Q: The target is the probable GTP-binding protein EngB from Fannyhessea vaginae: MNENKGISMAIQYEQAHFEAAYGTAQQLPASTTPEIIFCGRSNVGKSSLINKLLKRKALARTSSQPGKTANINFFNVDGIRFVDLPGYGFAKVSKAERERWSSLISGYFEDNRSFNLVICLIDIRIDAQQLDKDMLTYVIHEELPYVVAFTKADKLTHSKALAARTKLCKALEVPQDKTIITSAETGEGMADLRRCIEEHALS

The starting binder is a nanobody, numbered sequentially along its chain: QVQLVESGGGLVQVGGSLRLSCVVSGSFDDNASYGWYRQAPGKRREMVADILLEVLKIYAGSVKGRFTISRDNAKKTSYLQMNNVKPEDTGVYYCRLTDDDEYWGQGTQVTVSS

Predicted starting complex, target first:
Amino acid sequence: MNENKGISMAIQYEQAHFEAAYGTAQQLPASTTPEIIFCGRSNVGKSSLINKLLKRKALARTSSQPGKTANINFFNVDGIRFVDLPGYGFAKVSKAERERWSSLISGYFEDNRSFNLVICLIDIRIDAQQLDKDMLTYVIHEELPYVVAFTKADKLTHSKALAARTKLCKALEVPQDKTIITSAETGEGMADLRRCIEEHALS
Amino acid sequence: QVQLVESGGGLVQVGGSLRLSCVVSGSFDDNASYGWYRQAPGKRREMVADILLEVLKIYAGSVKGRFTISRDNAKKTSYLQMNNVKPEDTGVYYCRLTDDDEYWGQGTQVTVSS
């Protein structure tokens, strides 16, 4: 039947709610439902993108204070978990906090989880960074479904955004058809991201 | 100036174990990726194991379950534990460090004898 008759067919994003935050891998819940994973460098605009995707203003909170404990945040919409990983590459923290972060991240990815889609956020304005290359290398090597969201496109002209994507895809060694140019400010790319999420969460 | 020195190579019997070490000196980013690569005679250098984002480990399919990469940040050292070695593991093993630049060690020979 016709999905365009005003009936939400898959995901009612605006009904998303915070489920829980976890500071250690031992605390992670069993992975019994689809999981959509968000990763990226600190300050890439991940919280803003998640809020825009979920049609919410402040559900995901902007990462913030130096020294504040970085957790994995789970949001839930229609039984689908949106998993907000703590950003990598942030300012130096204590040895204990870095070890906790390391164990949390490795524990998440080594756990038996659904891994329906990994959304790798990369700021379109910044030259390719080794930490982003590392994350993509891991995701591709482990054969996890993924898409790259190039963020903050509203800061560039259309022609500069296209050129930046071409340069970034070459440096990061990812196909352009695995990428989406996005802006949380304008909403560019959100419909494409939602379609990608639905294809991986509902199949 | 970053320098990488491998050690621990040598002769090992099929089914045996060997531990390689790579000590890194100089100034580099704490976020650097450590890796181990190998090259058999007449073949190109191939990845054996990498630690990505400080914590995420990947392995070549041919060594998965037998080899383990690890690191000790205080000692600036990467390790490759080689268990249940096979003749095809014979080659020169190179330590790799990557931050914004890529650095390689001189290599250490591993020879698996039957």

Where do they meet?

A: On a mostly helical site. The binder's CDR2 lies against hydrophobic target residues including I105, F109, M135 and Y138, while CDR1 reaches the target's R98 and D134, and CDR3 its Q130. All structures and outcomes here come from computation, not experiment.

Q: What do N31F, S33A, D100E and D101G do together?

A: The design ranks higher and becomes the incumbent, the basis for further substitutions. Position 31 trades a hydrogen bond to target R98 for contact with Y88, G89, F90 and W101, and binder D30 now engages R98. A33 loses a hydrogen bond to target D134, while binder positions 100 and 101 stay off the interface. The aromatic packing may help, but no substitution is isolated.

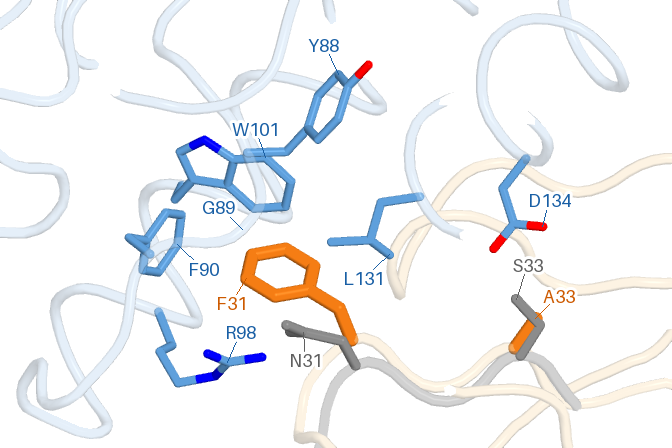
N31F and S33A near target Y88, F90, R98, W101 and D134, with old side chains gray, new ones orange and target residues blue. Dashes in these pictures mark polar contacts in a single prediction; the description keeps to bonds found in a majority of the models.

Q: What about L52F?

A: The ranking is essentially unchanged, so the incumbent stays. Phenylalanine keeps leucine's contacts with target D134 and T137 but loses Y138, so its extra bulk seems to buy nothing.

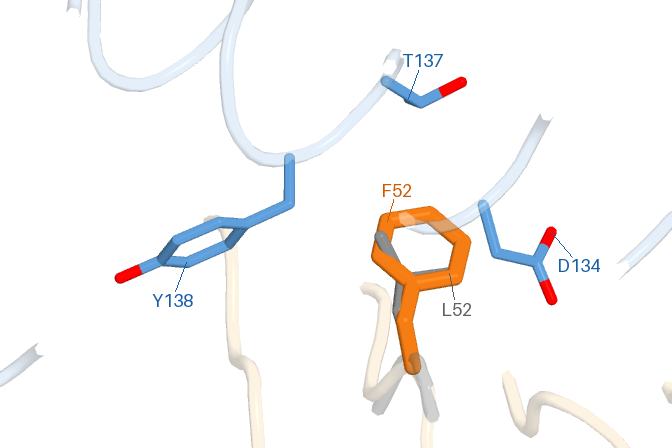
L52F beside target D134, T137 and Y138.

Q: And D30Q with L56R?

A: That pair is expected to reduce affinity sharply. Q30 gains a hydrogen bond to the target's F90 backbone but loses the R98 salt bridge. R56 touches target F109, M135 and Y138 as leucine does, but brings a charge among hydrophobic side chains. Either change could be responsible.

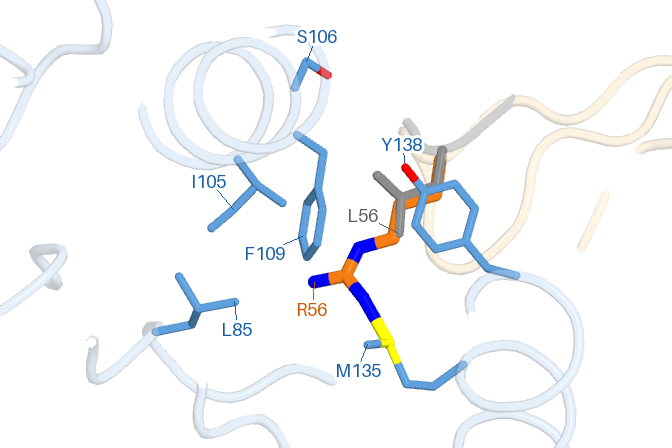
L56R among target I105, F109, M135 and Y138.

Q: How does L52R fare?

A: It ranks far lower. Arginine forms a salt bridge with target D134 but leaves Y138, and binder Y59 loses its backbone hydrogen bond to target H141. The new charge pair apparently cannot repay those losses.

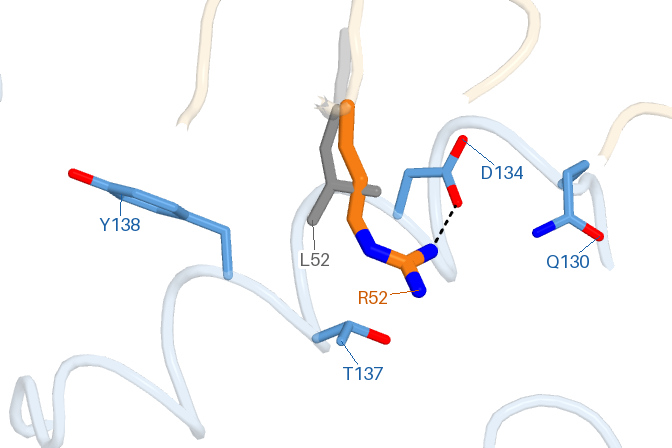
L52R near target D134, T137 and Y138.

Q: What does D99S do?

A: It is computed to be unfavorable. Both side chains only graze target Q130, so direct contacts do not explain this. The effect may be indirect, since binder D30 loses its backbone hydrogen bond to target R98, and binder F31 its contact with target G89.

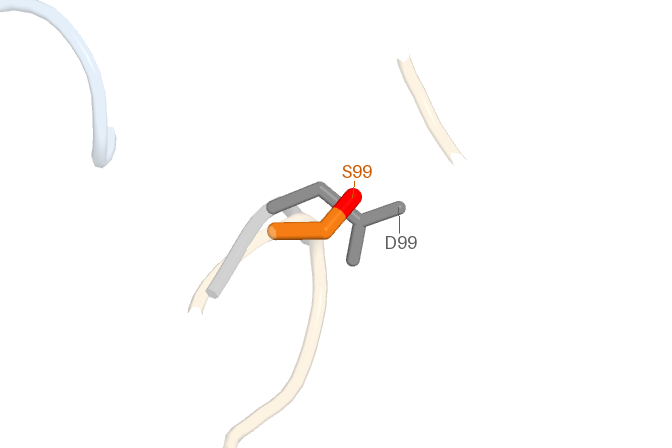
D99S, with no target residue close enough to draw.

Q: And L56V?

A: The design falls far below the incumbent. Leucine reaches target F109, M135 and Y138, whereas valine reaches only Y138. Hydrophobic character alone seems insufficient without the length to span this patch.

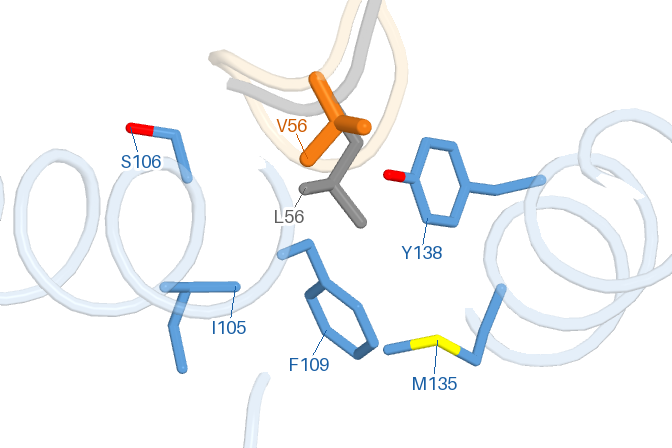
L56V facing target F109, M135 and Y138.

Q: What happens with F31Q and E54G?

A: They are expected to enhance affinity, and both carry forward. Q31 exchanges the aromatic packing for a hydrogen bond to the target's G89 backbone. G54 gives up a salt bridge to target R98 and a hydrogen bond to S102. These contacts do not explain the gain, though glycine might let CDR2 adopt a more relaxed shape.

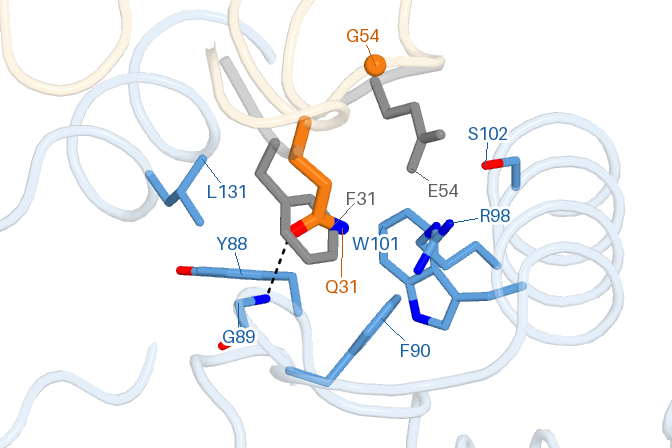
F31Q and E54G near target G89, F90, R98 and S102.

Q: How about L53Y?

A: It is computed to be strongly unfavorable. Tyrosine retains leucine's neighbors, adds target W101 and hydrogen-bonds to the backbone of L131 and M135, but binder L56 loses target M135. The larger, more polar side chain may crowd this hydrophobic spot.

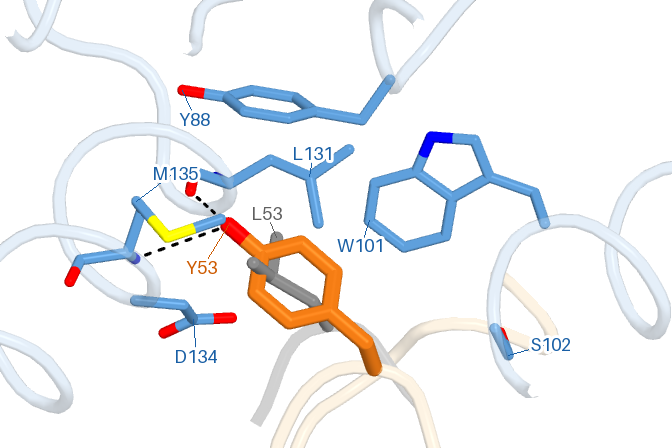
L53Y among target Y88, W101, L131 and M135.

Q: And Y34L?

A: This design ranks higher and is the new incumbent. Neither residue makes lasting contact with the target, and binder L53 loses its contact with target D134, so the interface offers no clear explanation. Leucine might alter how the nanobody supports its loops.

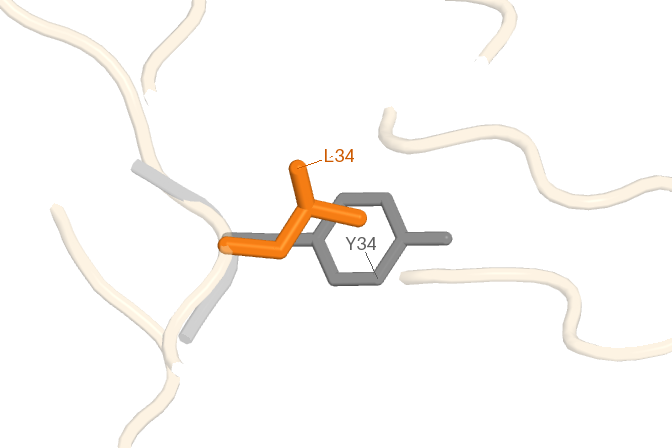
Y34L, with no target residue near enough to show.

Q: What comes of Q31F with T98V?

A: The ranking holds about level, and neither is kept. F31 spreads over the target's Y88 to F90 loop, R98 and W101, but forfeits glutamine's hydrogen bond to G89. V98 touches target Q130 as threonine does. Broad packing and a backbone hydrogen bond may be comparable options at position 31.

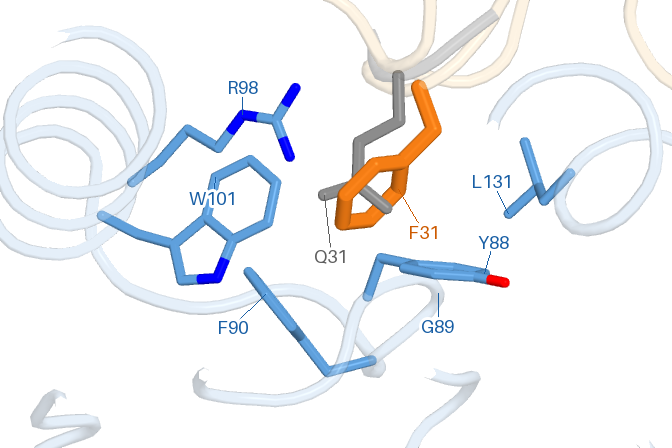
Q31F against target Y88, G89, F90 and W101.

Q: What is the effect of L53A?

A: It is expected to reduce affinity. Alanine's backbone hydrogen-bonds to target D134, but leucine's contacts with Y88, L131 and M135 disappear, and binder L56 loses target I105. A methyl group probably leaves this space underfilled.

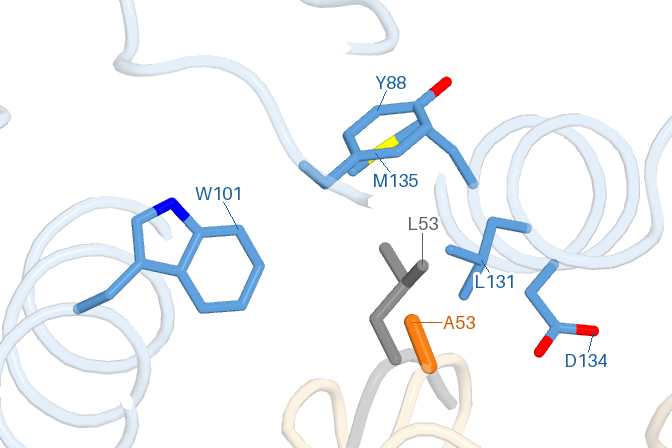
L53A near target Y88, L131, D134 and M135.

Q: What about L52Y, L56I, Y59I and T98P together?

A: The combination ranks far lower. In the incumbent these positions touch a stretch of target including F109, Q130, Y138 and H141. The variant cannot be placed reliably, so its contacts are unknown and no single substitution can be blamed.

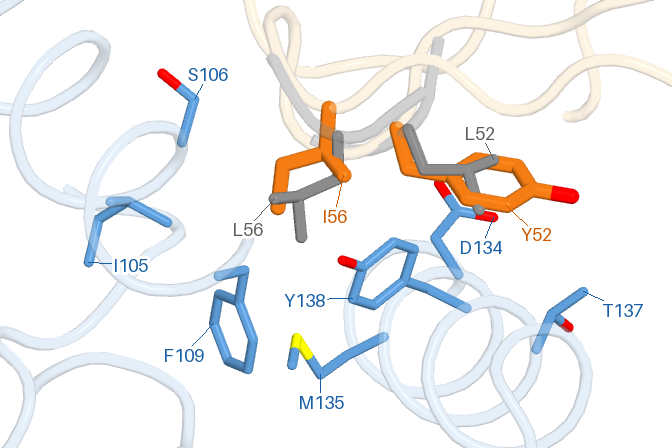
L56I and L52Y with target I105, F109, D134 and Y138.

Q: And A33S with T98A?

A: They are computed to be roughly neutral, leaving the incumbent in place. Serine, like alanine, only brushes target D134, and A98 still meets target Q130. Threonine's hydroxyl therefore looks dispensable.

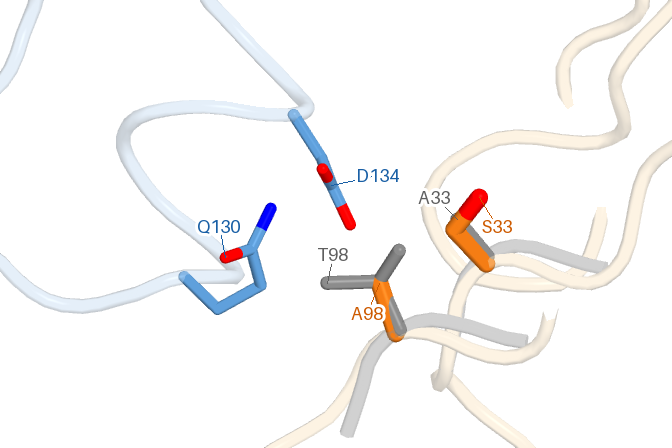
T98A and A33S beside target Q130 and D134.

Q: How do Q31V and I58R fare?

A: A large reduction in affinity is expected. V31 keeps target L131 but loses F90 and the hydrogen bond to G89. R58 adds target T137 to isoleucine's Y138 and H141, while binder L56 loses target I105. The lost loop contacts, the new charge or both could matter.

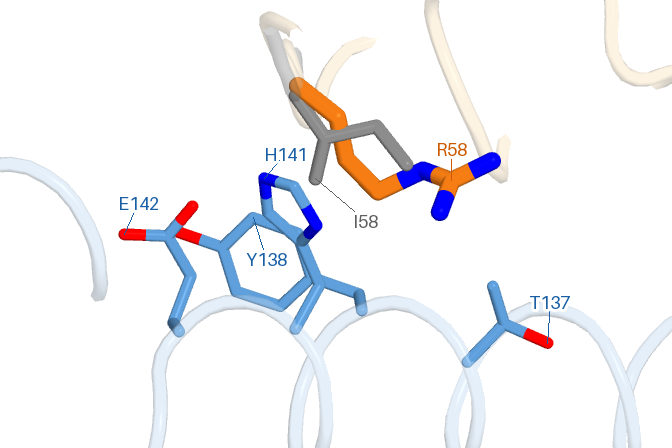
I58R near target T137, Y138, H141 and E142.

Q: What do D29Y, D30E, L56I and Y59N give?

A: A design that ranks far below the incumbent. Y29 gains contacts with target G89, F90 and L131, E30 preserves the salt bridge to target R98, and N59 keeps the backbone hydrogen bond to target H141. I56 loses target M135, which makes its different branching a suspect, though the substitutions cannot be separated.

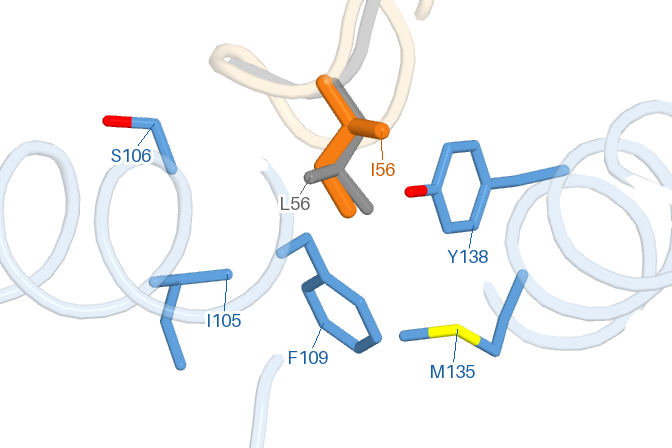
L56I facing target I105, F109, M135 and Y138.

Q: And L53P?

A: It is computed to be highly unfavorable. No dependable placement on the target emerges. Proline probably cannot replace leucine against target Y88, L131 and M135, and its constrained backbone may distort CDR2.

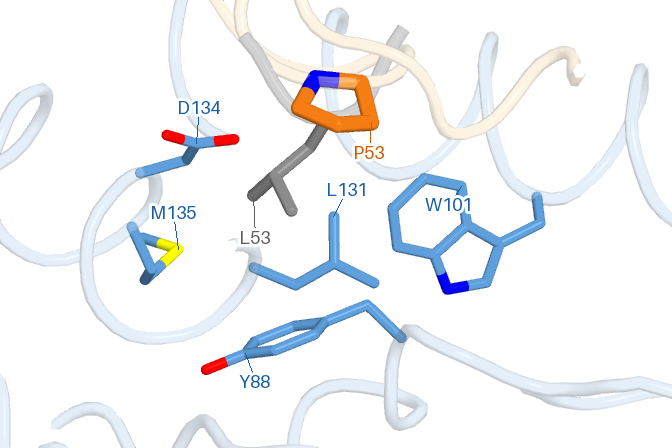
L53P laid onto the earlier design's pose, near target Y88, L131 and M135.

Q: What about A33S with T98V?

A: Little change in affinity is expected, and the incumbent stands. Position 33 remains marginal to target D134, and valine maintains the contact with target Q130. Binder L53 regains contact with D134, without evident benefit.

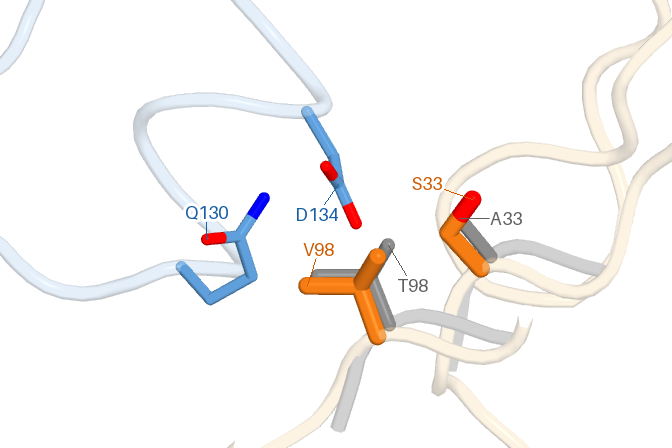
T98V and A33S near target Q130 and D134.

Q: Which design is best overall?

A: The one produced by Y34L, which ranks far higher than the start and has a confidently predicted interface. In all, it carries N31Q, S33A, Y34L, E54G, D100E and D101G: QVQLVESGGGLVQVGGSLRLSCVVSGSFDDQAALGWYRQAPGKRREMVADILLGVLKIYAGSVKGRFTISRDNAKKTSYLQMNNVKPEDTGVYYCRLTDEGEYWGQGTQVTVSS

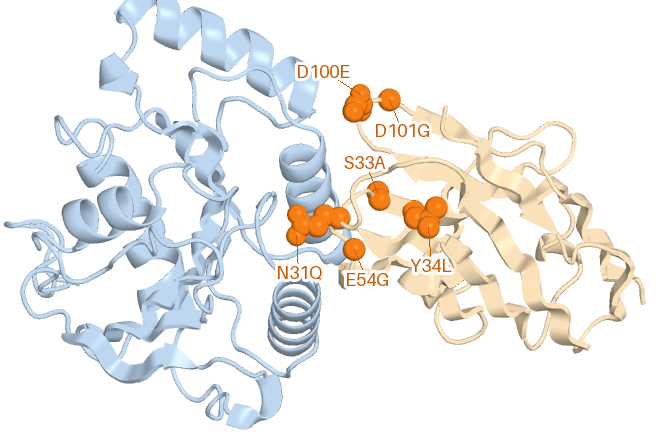
The final complex, with the target pale blue, the binder pale orange and side chains that differ from the start as orange spheres.

Q: So what does this target want from a binder?

A: The predictions favor a closely fitted hydrophobic CDR2. Leucine suits position 53, against target Y88, L131 and M135, and position 56, against target I105, F109, M135 and Y138; every design replacing either ranks lower. Position 52 accepts leucine or phenylalanine. Binder V55 and I58 extend this surface, and the backbone of Y59 holds target H141.

Around that core, the favored design pairs binder D30 with target R98. Glutamine or phenylalanine at 31 covers the target's G89 and F90, while binder positions 33 and 98 tolerate the small residues tried. G54, L34 and D99 belong to the best design despite little or no direct contact.

The predictions argue against arginine in the hydrophobic CDR2 surface, a shorter side chain at 56, and shrinking, enlarging or rigidifying position 53. Added salt bridges and hydrogen bonds do not appear to compensate for disturbing that fit.